Substitutions in a minibinder against a UspA family protein

The target is a nucleotide-binding protein of the UspA family, possibly a single domain of it, and the binder is a 65-residue minibinder. Nothing here is measured: both the structures and the effects on binding are computed predictions.

Target sequence: MYSDVLMPTDGSRSANGALRHVIEIASQWDATLHVLYVVDTRLARSGPLLETLRDEGRRAVRDVEVAGTQAGLTVVTEVTEGTPHEVILDYASGHGVDMIVMGTHGRTGLDRVVIGSVAERVVRQSPVPVLTVRFREP

Starting design: HPIRYRLDIWIDDDGFLIANLTSDQVPQELTFVLPPDKADPELAIEDVRLVIRPEDELDVFIYPN

Computed backbone of the complex, before any changes:
């Protein structure tokens, strides 16, 4: 029943760890996959570092787009600057996103979800279901 | 080959429903979080069925708060 699935990424292994799973979910429902890279303006506000992060963002979303398109999905990519959890939540609201999927290396506790500061804020503020994907390690 | 998942469902201190999905057959642990106004175990099970294959099996465990 999902039509629009959002996968936020910062290009990290943990953020991209959900990619295969997201492609499988989106393919199962013929959903549009939205790939969003947030350039965190708390880390870089101007100059060469900001341009480097923008370039990394464009490459990261293109890599996901190639993978998703090869799997037969409609993929929408975006690179946006701002505070990560705010950008993610605004995107979800503005594009009618039905589910947010985030990769994480944190752990799920019995009384709370503790997965990282951005993911935790998204989970607690999202109006739609948030699926976190964690790969278990020994 | 069908995957057999364990689904543990509980409600946290803030009223969010947590649905944790694990299996011995795959390395991923998936966690669904439903906001308090949608914190219904049947809704959580429905969401889980949407993200696994139709042939996959679920063992559902619902915990009182």
């Amino acid at each position: 029943m999902y039509s629009d699935v959002l996968m936020p990424t910062d290009g990290s292994r943990s953020a991209n760890g959900a990619l295969r799973h997201v492609i499988e979910i989106a393919s199962q429902w013929d959903a549009t996959l939205h790939v969003l890279y947030v350039v965190d303006t708390r880390l870089a506000r101007s100059g060469p570092l900001l341009e480097t992060l923008r370039d990394e963002g464009r490459r990261a979303v293109r890599d996901v787009e190639v993978a998703g398109t090869q799997a037969g999905l409609t993929v929408v990519t975006e690179v946006t600057e701002g505070t990560p959890h705010e950008v993610i939540l605004d995107y979800a609201s503005g594009h009618g996103v039905d589910m947010i999927v985030m990769g994480t290396h944190g752990r799920t506790g019995l009384d709370r979800v503790v997965i990282g500061s951005v993911a935790e804020r998204v989970v607690r503020q999202s109006p739609v279901p948030v699926l976190t994907v964690r790969f278990r390690e020994p | 080959h069908p995957i057999r998942y364990r689904l543990d469902i509980w409600i946290d201190d803030d009223g969010f429903l947590i649905a944790n999905l694990t299996s011995d057959q795959v390395p991923q642990e998936l966690t669904f979080v439903l906001p308090p106004d949608k914190a219904d175990p049947e809704l959580a099970i429905e969401d889980v069925r949407l993200v696994i294959r139709p042939e996959d099996e679920l063992d559902v465990f619902i915990y009182p708060n």

The binder lays its third strand along a target strand, with backbone hydrogen bonds from binder Glu29, Thr31 and Val33 to target Arg134, Thr132 and Val130. Binder Asp12 and Asp14 form salt bridges with target Arg124, and the binder's helix meets target Met1, Tyr2, Ile25 and Trp29. Each new design is made from the baseline, meaning the best design so far, which at first is this one.

The first design carries F32I, in the third strand, where Phe32 rests against target Leu131. Judged against the baseline, its predicted hold on the target is neither firmer nor looser, and it is not kept. Ile32 still meets Leu131, so a branched aliphatic side chain seems adequate for that contact.

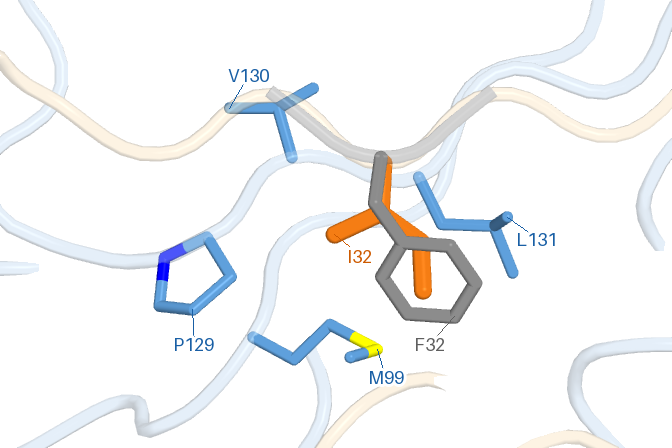
F32I beside target Met99, Pro129, Val130 and Leu131, with the old side chain in gray, the new one in orange and target residues in blue. In every panel, a dashed line is a polar contact in that particular model; some don't hold up in repeat predictions, and the text doesn't count them.

V26I changes a loop residue whose backbone hydrogen-bonds to target Arg136. The modeled complex suggests no change in binding, and the baseline stands. Ile26 makes the same bond, which presumably depends little on the side chain.

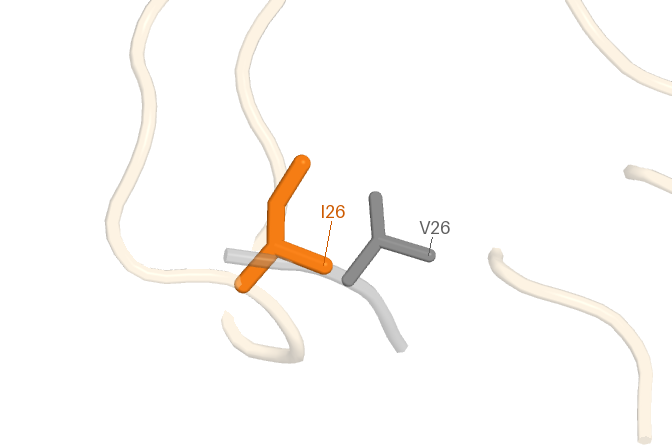
V26I, with no target residue near enough to draw.

E29R reverses the charge of Glu29, which holds target Arg134 through both backbone pairing and a salt bridge. The binder is expected to be just as able to bind, and Glu29 stays. The salt bridge goes, the pairing survives, and binder Pro35 picks up target Val128. The charge pair appears dispensable.

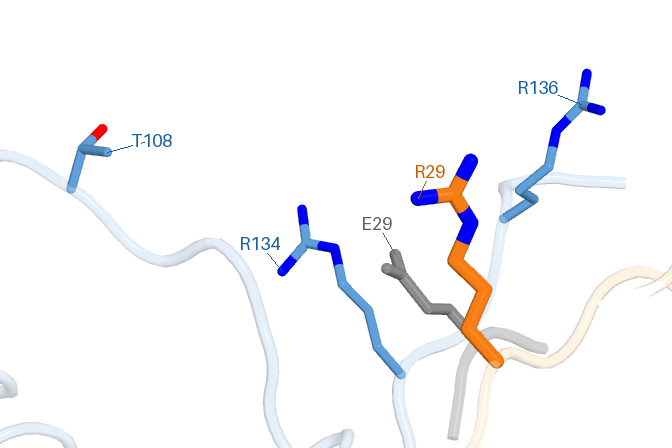
E29R with target Thr108, Arg134 and Arg136.

T31V swaps a hydroxyl for a methyl at Thr31, whose backbone pairs with target Thr132. This likely makes a looser binder, and it is dropped. The binder can no longer be placed reliably, so there are no contacts to explain the loss. Since the two side chains are similar in shape, the hydroxyl may matter.

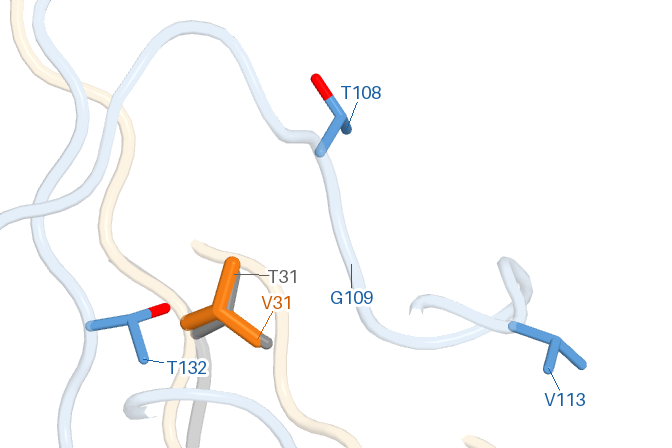
T31V with target Thr108, Gly109, Val113 and Thr132.

L30D replaces the neighboring leucine, which sits against target His21, Leu131 and Val133. Predicted affinity turns out far lower, and Leu30 stays. No trustworthy arrangement of the complex emerges. A plausible cause is the cost of stripping water from a carboxylate to put it on a largely hydrophobic patch.

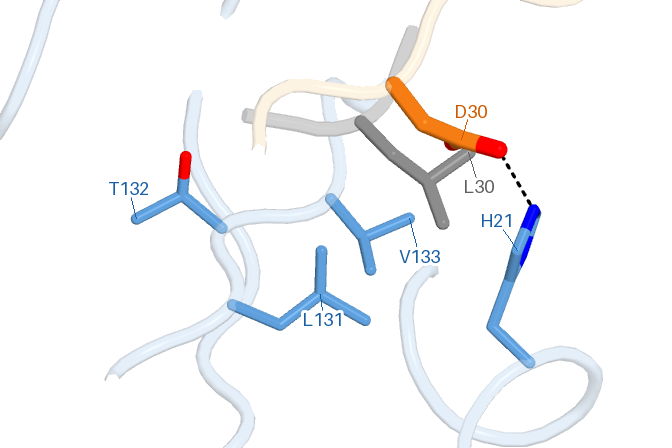
L30D with target His21, Leu131, Thr132 and Val133.

F16H is in the second strand, where Phe16 lies against target Arg124. Computed binding is much higher, and this design becomes the baseline. His16 only grazes target Val123 and Arg124, but binder Phe32 now reaches target Met99, and binder Pro35 meets target Pro127 and Val128. The smaller, more polar side chain may let the third strand and the following loop settle closer.

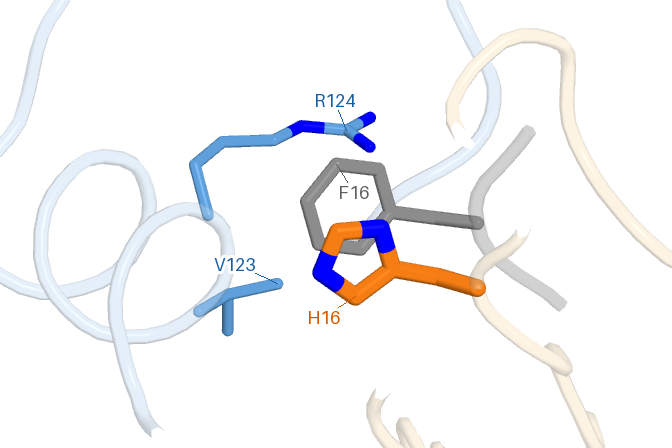
F16H with target Val123 and Arg124.

Q28E puts a charge at the start of the third strand, where Gln28 touches target His21 and Phe135. Against the new baseline, the modeled grip is about the same, so Gln28 stays. Glu28 keeps those contacts and adds a salt bridge to target Arg20, which perhaps only repays the cost of taking the charges partly out of water.

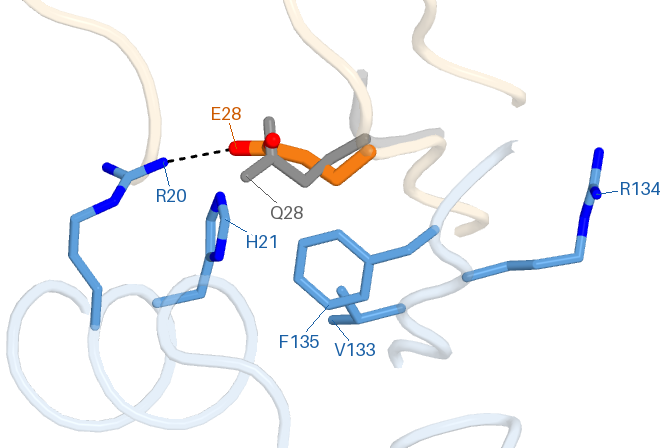
Q28E with target Arg20, His21, Val133, Arg134 and Phe135.

S23Y enlarges a loop serine whose backbone hydrogen-bonds to target Arg136. The model suggests that this greatly loosens binding, and it is discarded. Tyr23 finds no lasting contact and the binder shifts: its Asp47 leaves target Tyr2, its Leu50 leaves target Trp29, and its Asp59 approaches the like-charged target Glu24. The bulky ring probably disturbs how the binder sits, and new packing elsewhere does not compensate.

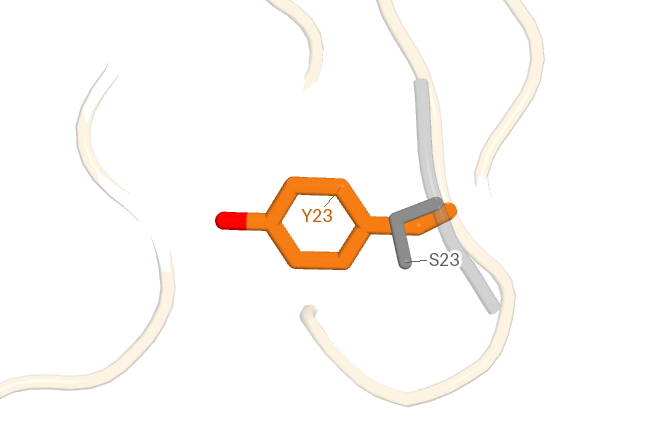
S23Y, with no target residue within drawing range.

D47Y is in the binder's helix, where Asp47 touches and hydrogen-bonds to target Tyr2. The binder is predicted to be far better able to bind, and the substitution joins F16H in the baseline. Tyr47 keeps both interactions with Tyr2 and extends to target Trp29, Met99 and Pro129, while binder Leu50 gains target Ile25. The ring seems to cover a hydrophobic patch that the short, charged aspartate leaves unused.

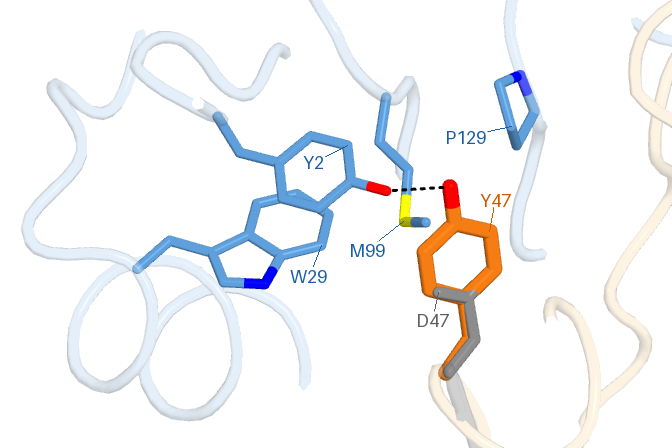
D47Y with target Tyr2, Trp29, Met99 and Pro129.

Y47F removes the hydroxyl from that tyrosine, the hydrogen-bond partner of target Tyr2. The binder is likely neither tighter nor looser, and Tyr47 stays. Phe47 loses the bond but covers the same target residues, which points to ring packing as the source of the gain over aspartate.

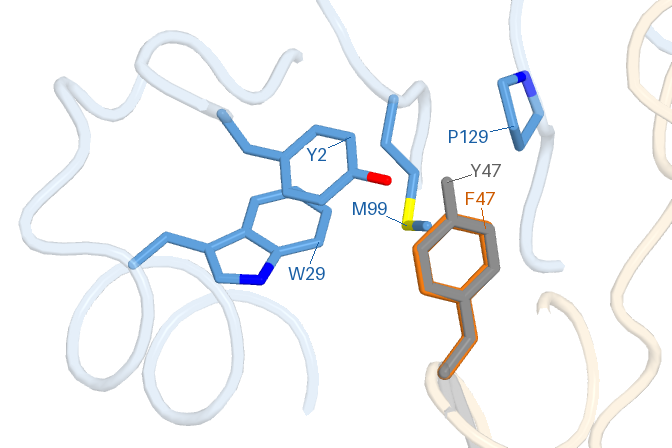
Y47F with target Tyr2, Trp29, Met99 and Pro129.

H16Q replaces the histidine that lightly brushes target Val123 and Arg124. Modeled affinity comes out essentially unchanged, and His16 stays. Gln16 adds a hydrogen bond to the Val123 backbone with no evident benefit. As glutamine matches histidine, the advantage over phenylalanine may lie in being smaller and polar.

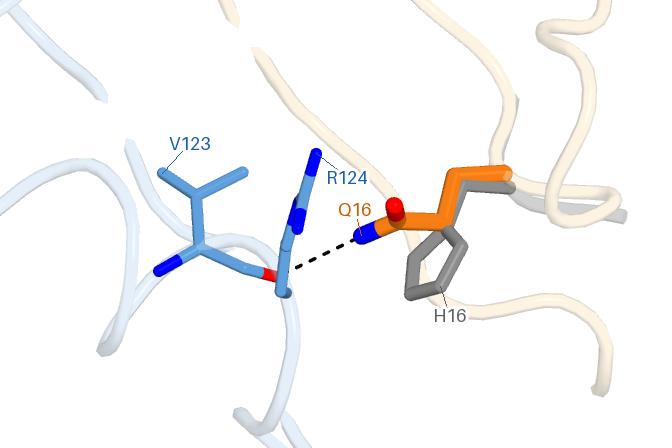
H16Q with target Val123 and Arg124.

F32M returns to Phe32, which now lies against both Met99 and Leu131 of the target. Predicted binding is much lower, and Phe32 stays. Met32 holds only Leu131. Binder Leu30 also loses target Val133, binder Lys38 stops packing against target Pro129, and binder Tyr47 loses its hydrogen bond to target Tyr2. A flexible, unbranched chain may support this region less well than phenylalanine or isoleucine, though the isoleucine result comes from an earlier baseline.

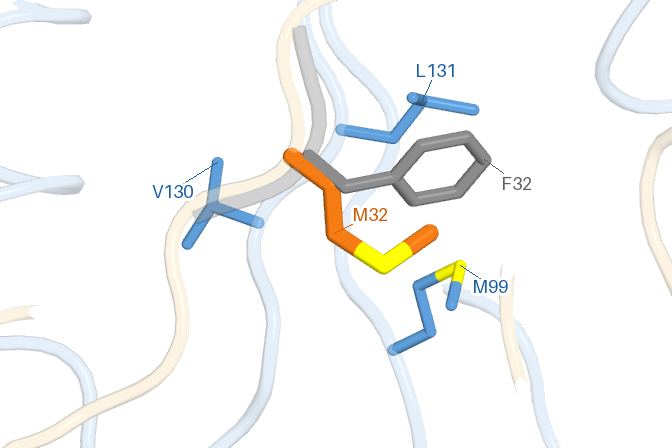
F32M with target Met99, Val130 and Leu131.

P27L changes a loop proline that leans on target Phe135 and pairs with the backbone of target Arg136. The computed hold is no firmer or looser than the baseline's, and Pro27 stays. Leu27 keeps the pairing and trades Phe135 for target Pro138, apparently an even exchange.

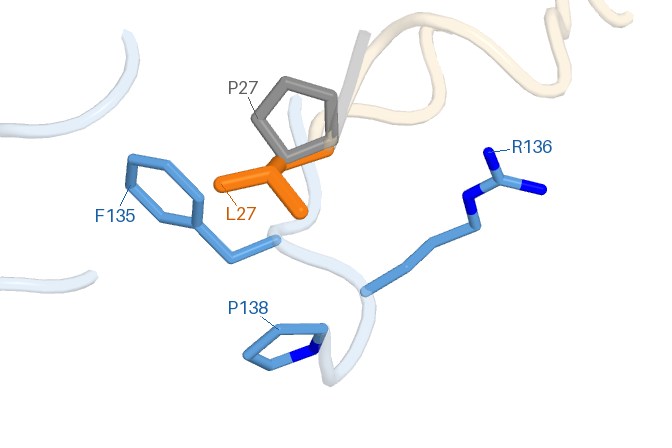
P27L with target Phe135, Arg136 and Pro138.

V33I adds a carbon to Val33, which touches target Val123 and pairs with the backbone of target Val130. The modeled complex indicates about the same binding, and the baseline stands. Ile33 preserves both interactions, and the added bulk seems to find nothing new.

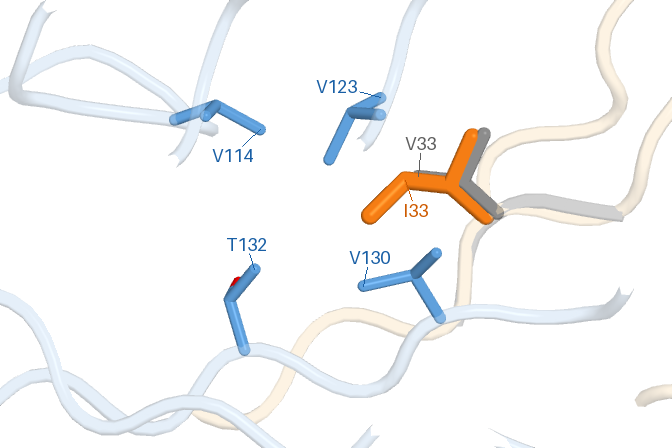
V33I with target Val114, Val123, Val130 and Thr132.

S23T adds a methyl to the loop serine whose backbone bonds to target Arg136. The binder is expected to bind just as well, and Ser23 stays. Thr23 only skims Arg136, binder Pro27 loses target Phe135, and binder Gln28 gains a hydrogen bond to target His21. The bond at position 23 thus looks expendable, which favors bulk as the trouble with tyrosine.

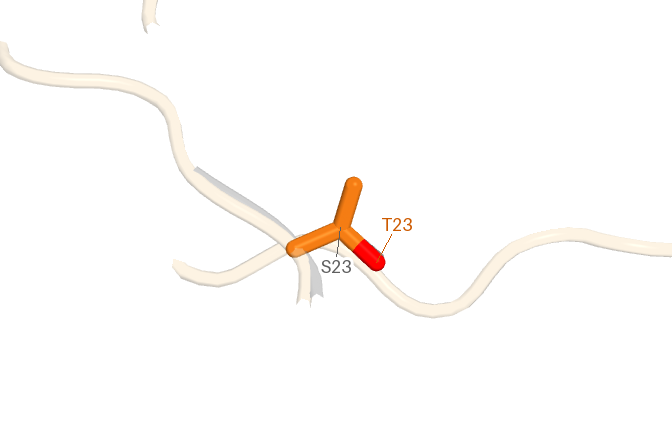
S23T, with no target residue close enough to show.

V33T introduces a hydroxyl where Val33 meets target Val123 and Val130. This likely leaves the binder neither tighter nor looser, and it is not kept. Thr33 retains the packing and backbone pairing, with hydrogen bonds gained from binder Gln28 and Thr31 to target His21 and Thr132. Valine, isoleucine and threonine are all beta-branched and suit a strand, which may be all this position needs.

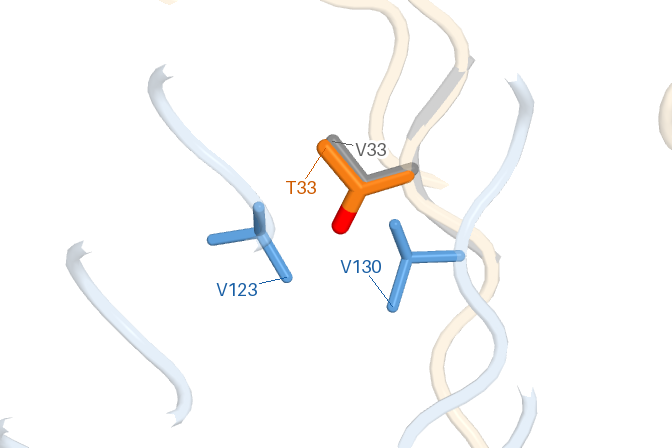
V33T with target Val123 and Val130.

L34Y alters the end of the third strand, where Leu34 rests on target Pro129. Predicted affinity turns out far lower, and Leu34 stays. Tyr34 still touches Pro129, but binder Lys38 no longer packs there and binder Leu50 loses target Ile25. The larger ring may crowd its neighbors off the target.

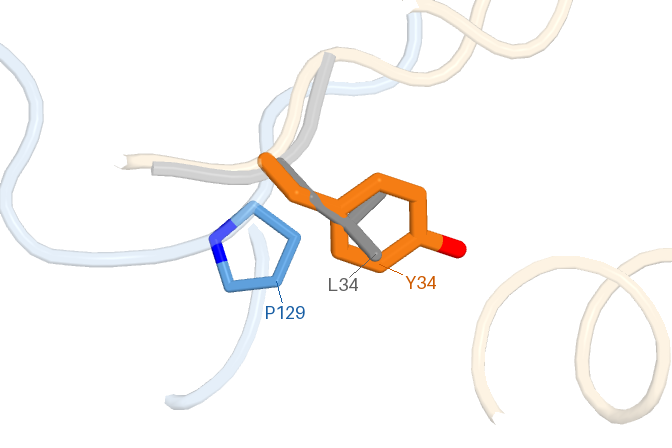
L34Y with target Pro129.

L50I changes a helix residue that lies against target Ile25, Gln28 and Trp29 and hydrogen-bonds through its backbone to that glutamine. Computed binding is steady, and Leu50 stays. Ile50 loses the bond but keeps the packing, suggesting that hydrophobic coverage is what counts.

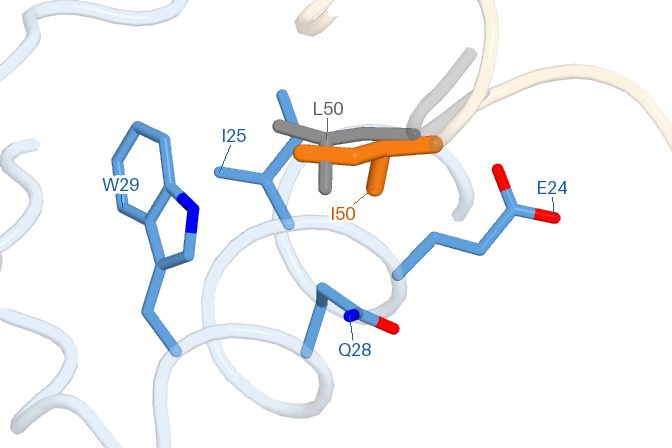
L50I with target Glu24, Ile25, Gln28 and Trp29.

L50H puts an imidazole in place of the same leucine over target Ile25, Gln28 and Trp29. Judged against the baseline, the predicted hold is looser, and the design is dropped. His50 keeps only Trp29, and binder Pro35 loses target Pro127. A flat, polar ring probably fits this surface less well than either aliphatic side chain.

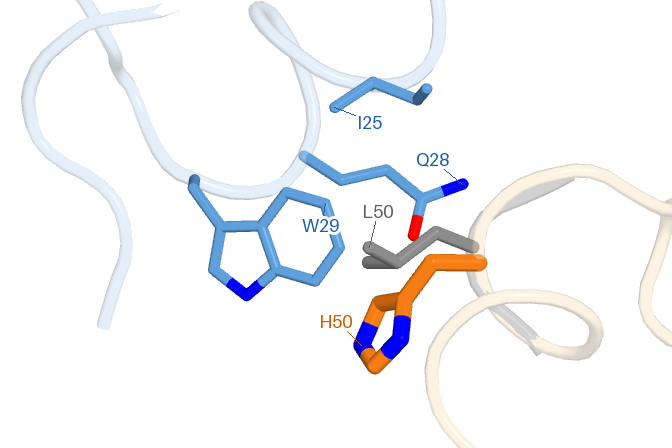
L50H with target Ile25, Gln28 and Trp29.

The best design overall carries F16H and D47Y. It is predicted to bind far better than the starting design, with a confidently modeled interface.

Final design: HPIRYRLDIWIDDDGHLIANLTSDQVPQELTFVLPPDKADPELAIEYVRLVIRPEDELDVFIYPN

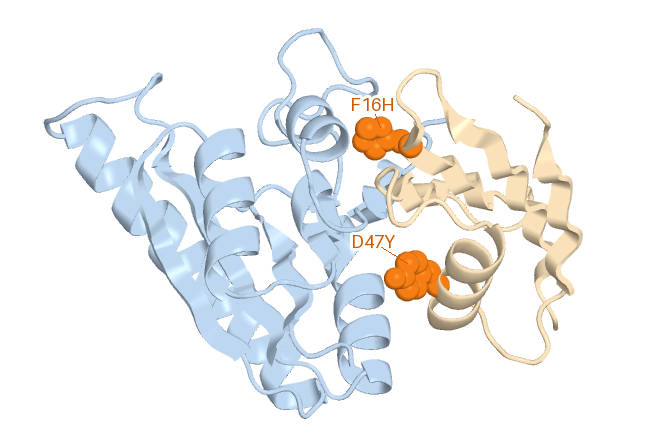
The whole final complex, with the target in pale blue, the binder in pale orange and the side chains changed by F16H and D47Y as orange spheres.

For this target, the predictions favor a binder strand paired along target Val130 to Arg134, with hydrophobic packing beside it. On the binder, that means leucine at 30 against target His21, Leu131 and Val133, phenylalanine at 32 against target Met99 and Leu131, and leucine at 34 against target Pro129, with threonine preferred to valine at 31. The binder's helix does best with tyrosine or phenylalanine at 47, covering target Tyr2, Trp29, Met99 and Pro129, and leucine or isoleucine at 50. Near target Arg124, which keeps its salt bridges to binder Asp12 and Asp14, histidine or glutamine at 16 is favored over phenylalanine.

The predictions argue against aspartate at binder position 30, methionine at 32, histidine at 50, and a bulky tyrosine at 23 or 34. Binder positions 26 to 29 and 33 accept the substitutions tried, and an extra salt bridge or hydrogen bond around the edge brings no clear predicted gain.